# A helical minibinder against a Shewanella DUF4406 protein

The target was a DUF4406 domain-containing protein from Shewanella. All structures and binding effects described here were computed, and experiments might show something different.

Target sequence: MFRSKVYIAGPMSGLVDCNRSAFNLAADVQKELGKIVINPAILPAGLSEAEYMQICIPMLMCADEIYVLDGWELSDGAMAEKALAKKLDLKIVYQEGVDHDIALLGLTASA

Starting design: DAESFLRALLRVLRRRARREGPEGRAARRALKAIARALNGEEFVPYPSADETDDPEEARFLRNILRYAERLLRELARRR

The two are predicted to dock like this:
């Protein structure tokens, strides 16, 4: 049986170890769902954005889907990974689901 | 699918609940909160000040409870 491979994407830079907890929780849940999980939170702290992307792009390209954590819009790295995932036609699943996109549209409409 | 996700989350939390320290404490508190919500009690998606003097525990618990709230909301929508 095929096990889908899922890459976890989300904000990391400028955040304390508590955001690794978000990556790790999502990874554990995906593993329980039978997925092969590719979790960039295993990488050490202290990498530059360029170094992080150089490592994570091949990791993302191995995946069948991307799971996008809350706060991804505030992260240039996560936005880049999502854009690449879209170009590669990966399945995109958001932690927020539809609610985040609706909230963003609501702010635009209010303006 | 929200039911499958919640069941997976509960299995993860049960494993974490055996750990010492803030992650285990957060998992045990989260399991209790989710069980109460499934029995019809109101779900509180954040830790109370009395329950968490440890900022690391509070961060773990908040993350779990936000996750659980989202899943519980999706289940209510789907019937």

The 79-residue binder met the target with its first and third helices. From helix 1, Phe5, Ala8, Leu9 and Val12 covered a helical stretch of the target bearing Val29 and Leu33, while Arg11, Arg15 and Arg16 paired with the acids Glu32 and Asp28. Helix 3 lay against the target's Ser21, Ala22 and Leu25, and its Arg70 and Arg73 reached acidic residues beyond. Each variant was made from, and compared with, the incumbent, the best design up to that point.

## 1. A8G+F60Y

Binder Ala8 rested on the target's Glu32 and Leu33, and Phe60 on its Ser21. The variant was a poorer predicted binder. Tyr60 kept the Ser21 contact, but Gly8 only grazed Glu32. Losing a packing methyl group and gaining a helix-weakening glycine may explain this, though the tyrosine could share the blame.

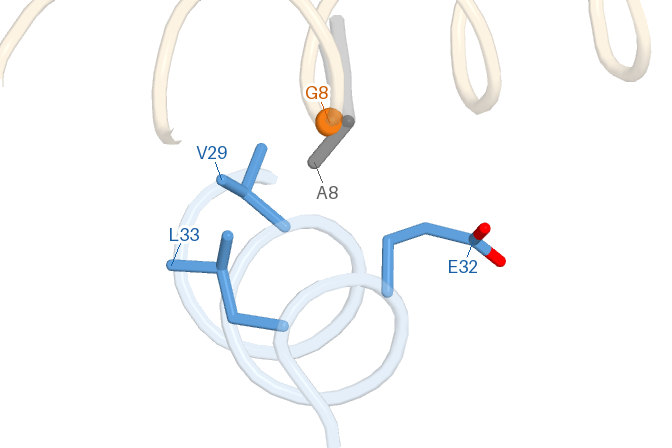
A8G near target Val29, Glu32 and Leu33, with the old side chain gray, the new one orange and target residues blue. Here and below, any dashes link polar atoms that lie close in one sampled model; only those that persist from model to model count as bonds in the text.

## 2. F5E+R59I

Binder Phe5 packed against the target's Leu33 and Tyr67, whereas Arg59 had no steady partner. Predicted affinity increased, and this variant became the incumbent. Glu5 merely brushed the target, but Ile59 settled on Val16 in a target loop, and binder Ile64 gained contact with Leu25. New nonpolar packing along helix 3 plausibly outweighed the lost ring, although neither mutation was tested alone.

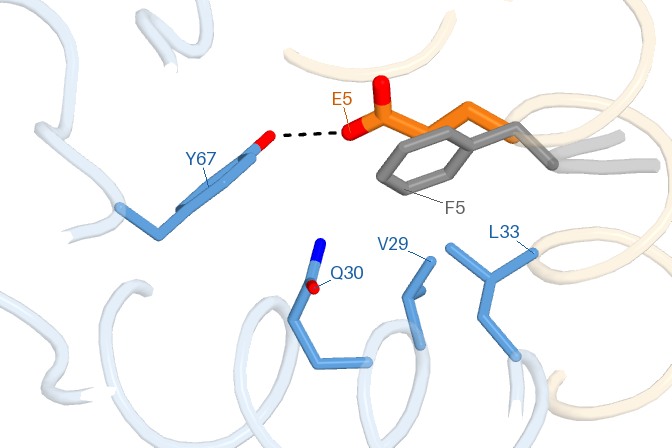
F5E beside target Val29, Gln30, Leu33 and Tyr67.

## 3. S4R+F60H

Binder Ser4 scarcely reached the target's Leu33, and Phe60 lay against its Ser21. The modelled interaction got stronger, and both mutations were carried forward. Arg4 packed on Leu33 and hydrogen-bonded to its backbone, His60 added a hydrogen bond to Ser21, and binder Arg16 now touched Leu25. Arginine offers reach, and histidine offers a ring that can pair with a hydroxyl; either or both may have helped.

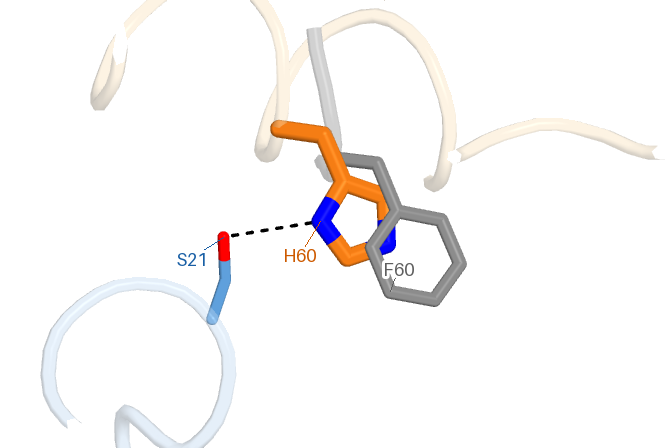
F60H next to target Ser21.

## 4. D1K+R11N

Binder Asp1 made no lasting contact, while Arg11 packed and formed a salt bridge with the target's Glu32. The calculation disfavored the pair. Lys1 found no partner, and Asn11 held Glu32 through packing and a hydrogen bond. A neutral amide was probably a weak substitute for a positive charge beside this acid.

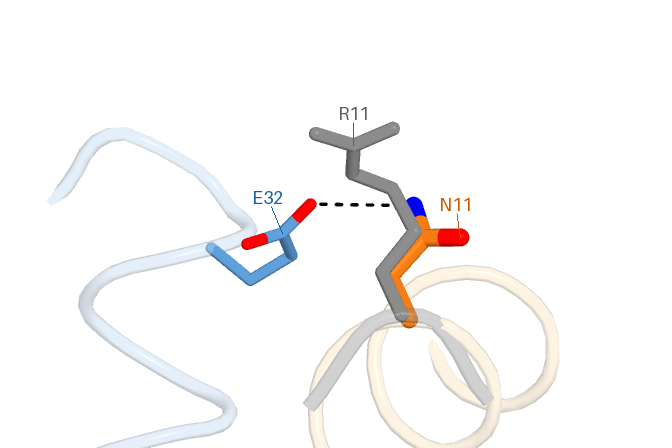
R11N beside target Glu32.

## 5. A33P+A35R

Both alanines belonged to the binder's helix 2, away from the interface. Computed binding was essentially unchanged, so the incumbent stayed. Neither new residue engaged the target. Elsewhere, binder Glu5 and Tyr67 hydrogen-bonded to the target's Tyr67 and Leu9 reached Leu25, while Arg4 lost its hydrogen bond, shifts with no evident net effect.

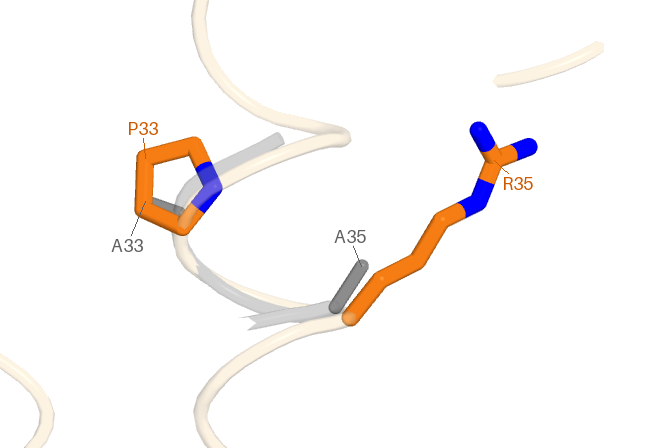
A33P and A35R, with no target residue close enough to draw.

## 6. A35R+D50S

Neither Ala35 nor the binder's loop residue Asp50 had a steady hold on the target. Predicted affinity stayed about level. Arg35 and Ser50 also made no steady contact, suggesting that added positive charge counted for little away from the interface.

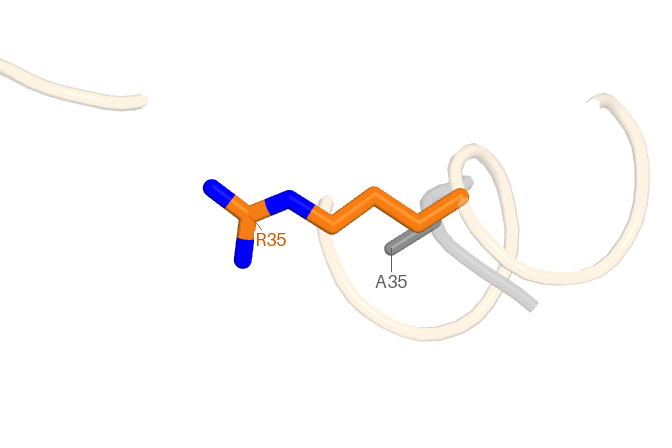
A35R, too far from the target for any of its residues to appear.

## 7. R29K+R78A

Binder Arg29, in helix 2, and Arg78, at the end of helix 3, lacked regular target partners. The calculation showed no clear preference. Lys29 and Ala78 were likewise unengaged. Binder Arg70 lost its salt bridge to target Asp70, apparently at little cost.

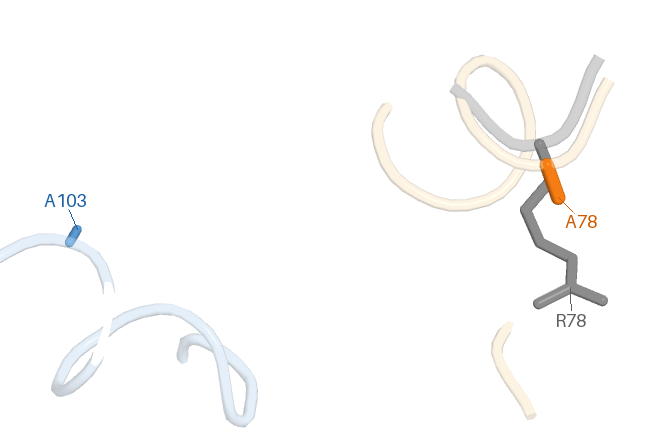
R78A with target Ala103.

## 8. A33P+D50S

Binder Ala33 and Asp50 both sat outside the interface. The modelled interaction was about as strong as before. The new residues stayed clear of the target, and the gains seen with proline in variant 5 recurred, while binder Asn63 and Arg70 lost packing on Ala22 and Gln95. These small changes may have cancelled out.

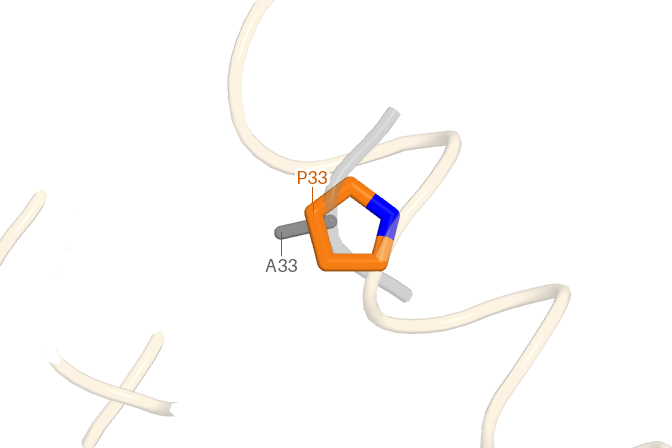
A33P, with no target residue near enough to show.

## 9. V12I+I64L

Binder Val12 nestled among the target's Asp28, Val29 and Glu32, and Ile64 touched its Leu25. Computed binding went down sharply. Both replacements kept those partners, but binder Ala8, Leu9 and Arg16 lost packing on Leu33, Val29 and Leu25, respectively. One extra carbon at position 12 may have pushed helix 1 outward, though the altered branching at 64 could also have mattered.

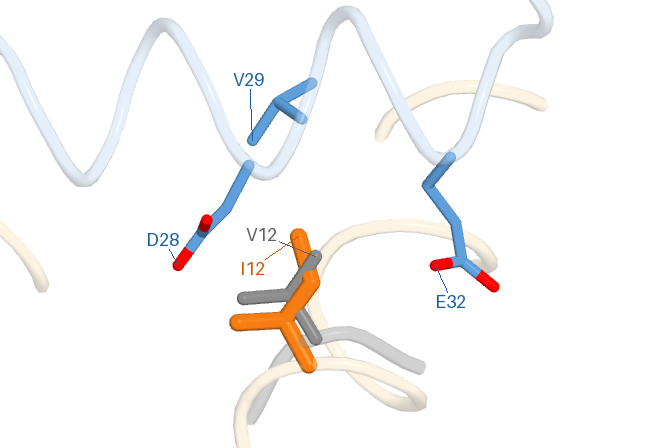
V12I among target Asp28, Val29 and Glu32.

## 10. R4S+I59R

Binder Arg4 held the target's Leu33, and Ile59 packed on its Val16. With both starting residues restored, predicted affinity decreased. Ser4 hardly reached Leu33, while Arg59 still touched Val16, presumably a less suitable partner for a charged side chain. At least one of the two earlier mutations therefore seemed useful.

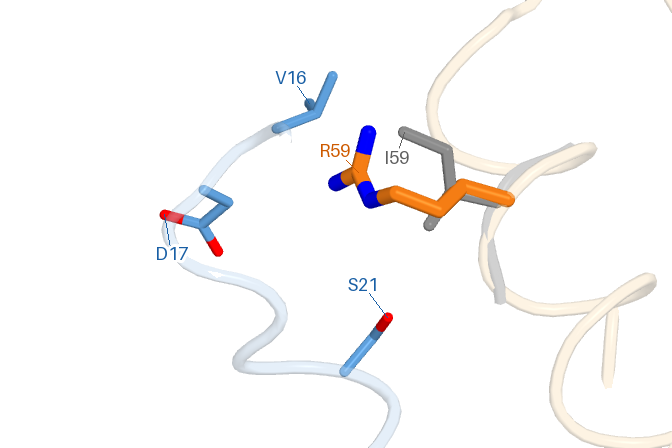
I59R near target Val16, Asp17 and Ser21.

## 11. V12M+I59L

Binder Val12 contacted the target's Asp28, Val29 and Glu32, and Ile59 its Val16. The variant was a much poorer predicted binder. Met12 lost Val29 and binder Arg16 lost Leu25, whereas Leu59 kept Val16 and added Ser21. New contacts from binder Arg11 and Tyr67 did not compensate. The likelier cause was a long methionine fitting badly in valine's compact site.

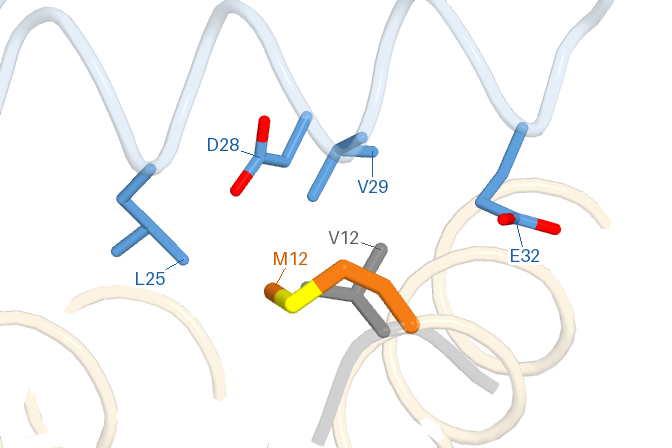
V12M amid target Leu25, Asp28, Val29 and Glu32.

## 12. V12F+R77T

Binder Val12 sat against the target's helix at Val29, while Arg77 had no stable contact. The calculation strongly disfavored this variant and could not place it reliably, so its contacts were unknown. An aromatic ring too bulky for position 12 would fit the results with isoleucine and methionine.

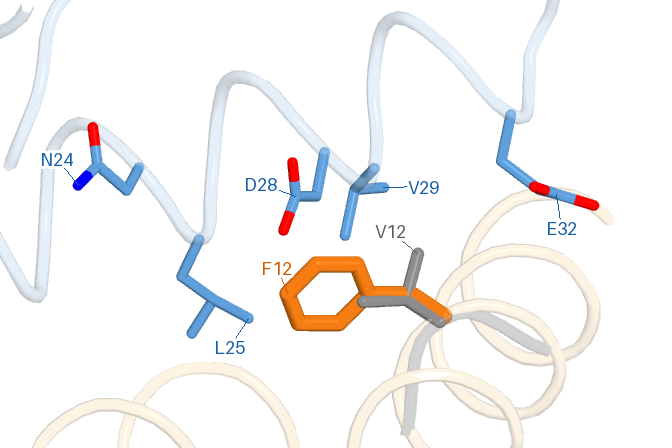
V12F, laid onto the earlier design's pose, with target Asn24, Leu25, Asp28, Val29 and Glu32.

## 13. A2K+A8L

Binder Ala2 was free of steady contacts, and Ala8 lay on the target's Glu32 and Leu33. The modelled interaction became far weaker. Lys2 stayed unengaged and Leu8 kept both partners, but binder Arg4 lost its hold on Leu33 entirely. Leucine may have crowded the helices apart; together with the glycine result, this suggested that alanine was about the size the site allowed.

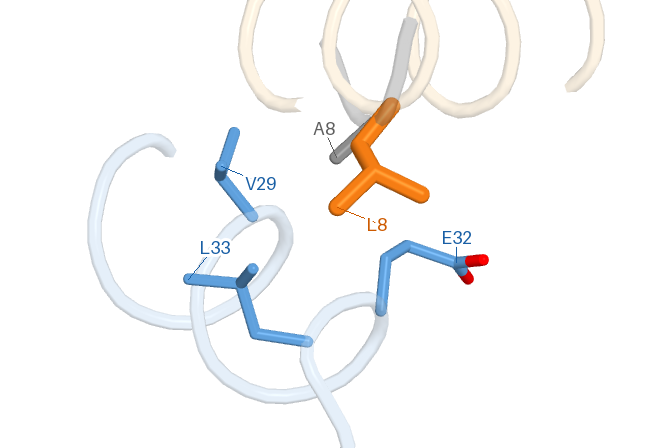
A8L against target Val29, Glu32 and Leu33.

## 14. A2G+R15K

Binder Ala2 had no regular partner, whereas Arg15 formed a salt bridge with the target's Glu32. Computed binding held roughly steady. Gly2 made no contact and Lys15 preserved the bridge, so either basic residue seemed adequate. Binder Arg70 again lost its bridge to Asp70 without evident penalty.

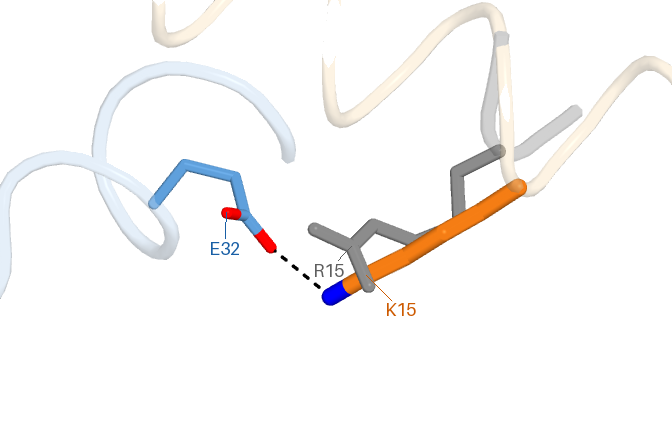
R15K beside target Glu32.

## 15. R11K+R78E

Binder Arg11 packed and paired with the target's Glu32, and Arg78 lay outside the interface. Predicted affinity neither rose nor fell appreciably. Lys11 kept both interactions and Glu78 made none, although binder Arg4 lost its hydrogen bond. Set beside the asparagine in variant 4, this pointed to a long, positive side chain as the need at position 11.

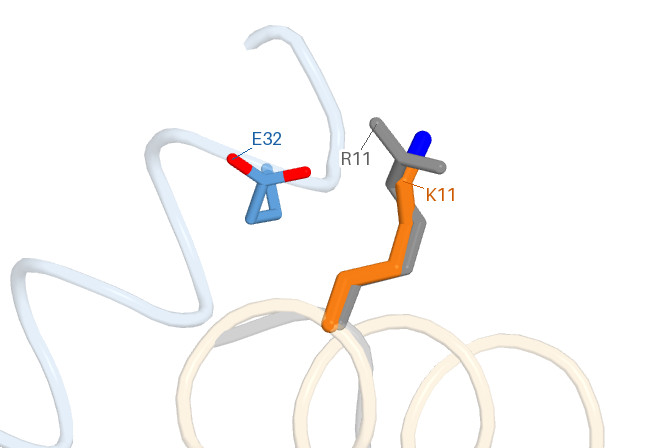
R11K next to target Glu32.

## 16. L9Y+R16S

Binder Leu9 packed on the target's Val29, while Arg16 touched Leu25 and formed a salt bridge with Asp28. Computed binding dropped steeply, and no dependable bound arrangement emerged. Tyrosine may have been too large, and serine could not replace arginine's charge or reach, but the two effects could not be separated.

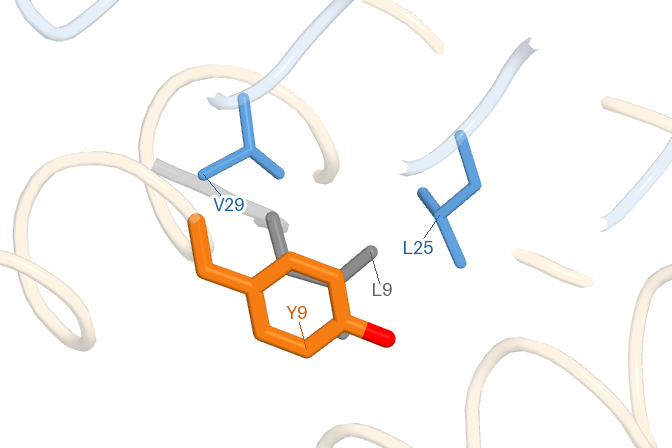
L9Y near target Leu25 and Val29.

## The final design and what the target wants

The best design was variant 3, carrying S4R+F5E+R59I+F60H. It was a far better predicted binder than the start, with a confidently modelled interface.

Final design: DAERELRALLRVLRRRARREGPEGRAARRALKAIARALNGEEFVPYPSADETDDPEEAIHLRNILRYAERLLRELARRR

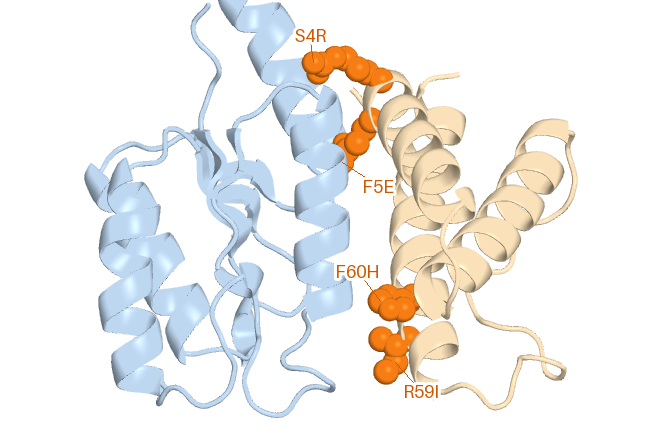
The final complex, with the target pale blue, the binder pale orange and side chains that differ from the start as orange spheres.

Because mutations came in pairs, individual preferences remained inferences. The predictions favored a close fit of binder helix 1 against the target's Val29, Glu32 and Leu33, with alanine at 8, leucine at 9 and valine at 12. Every variant that enlarged one of these fared far worse, and the one with glycine at 8 also lost ground.

Around that core, the models favored positive residues facing the target's acids: arginine or lysine at binder positions 11 and 15 for Glu32, and arginine at 16 for Asp28. The best design also had Arg4 reaching the target's Leu33 and, on helix 3, a nonpolar Ile59 on Val16, a hydrogen-bonding His60 at Ser21, and Ile64 and Tyr67 over Leu25. Changes confined to positions away from the interface made little predicted difference. The main things to avoid, by these calculations, were added bulk in the helix 1 core and loss of the positive charges beside it.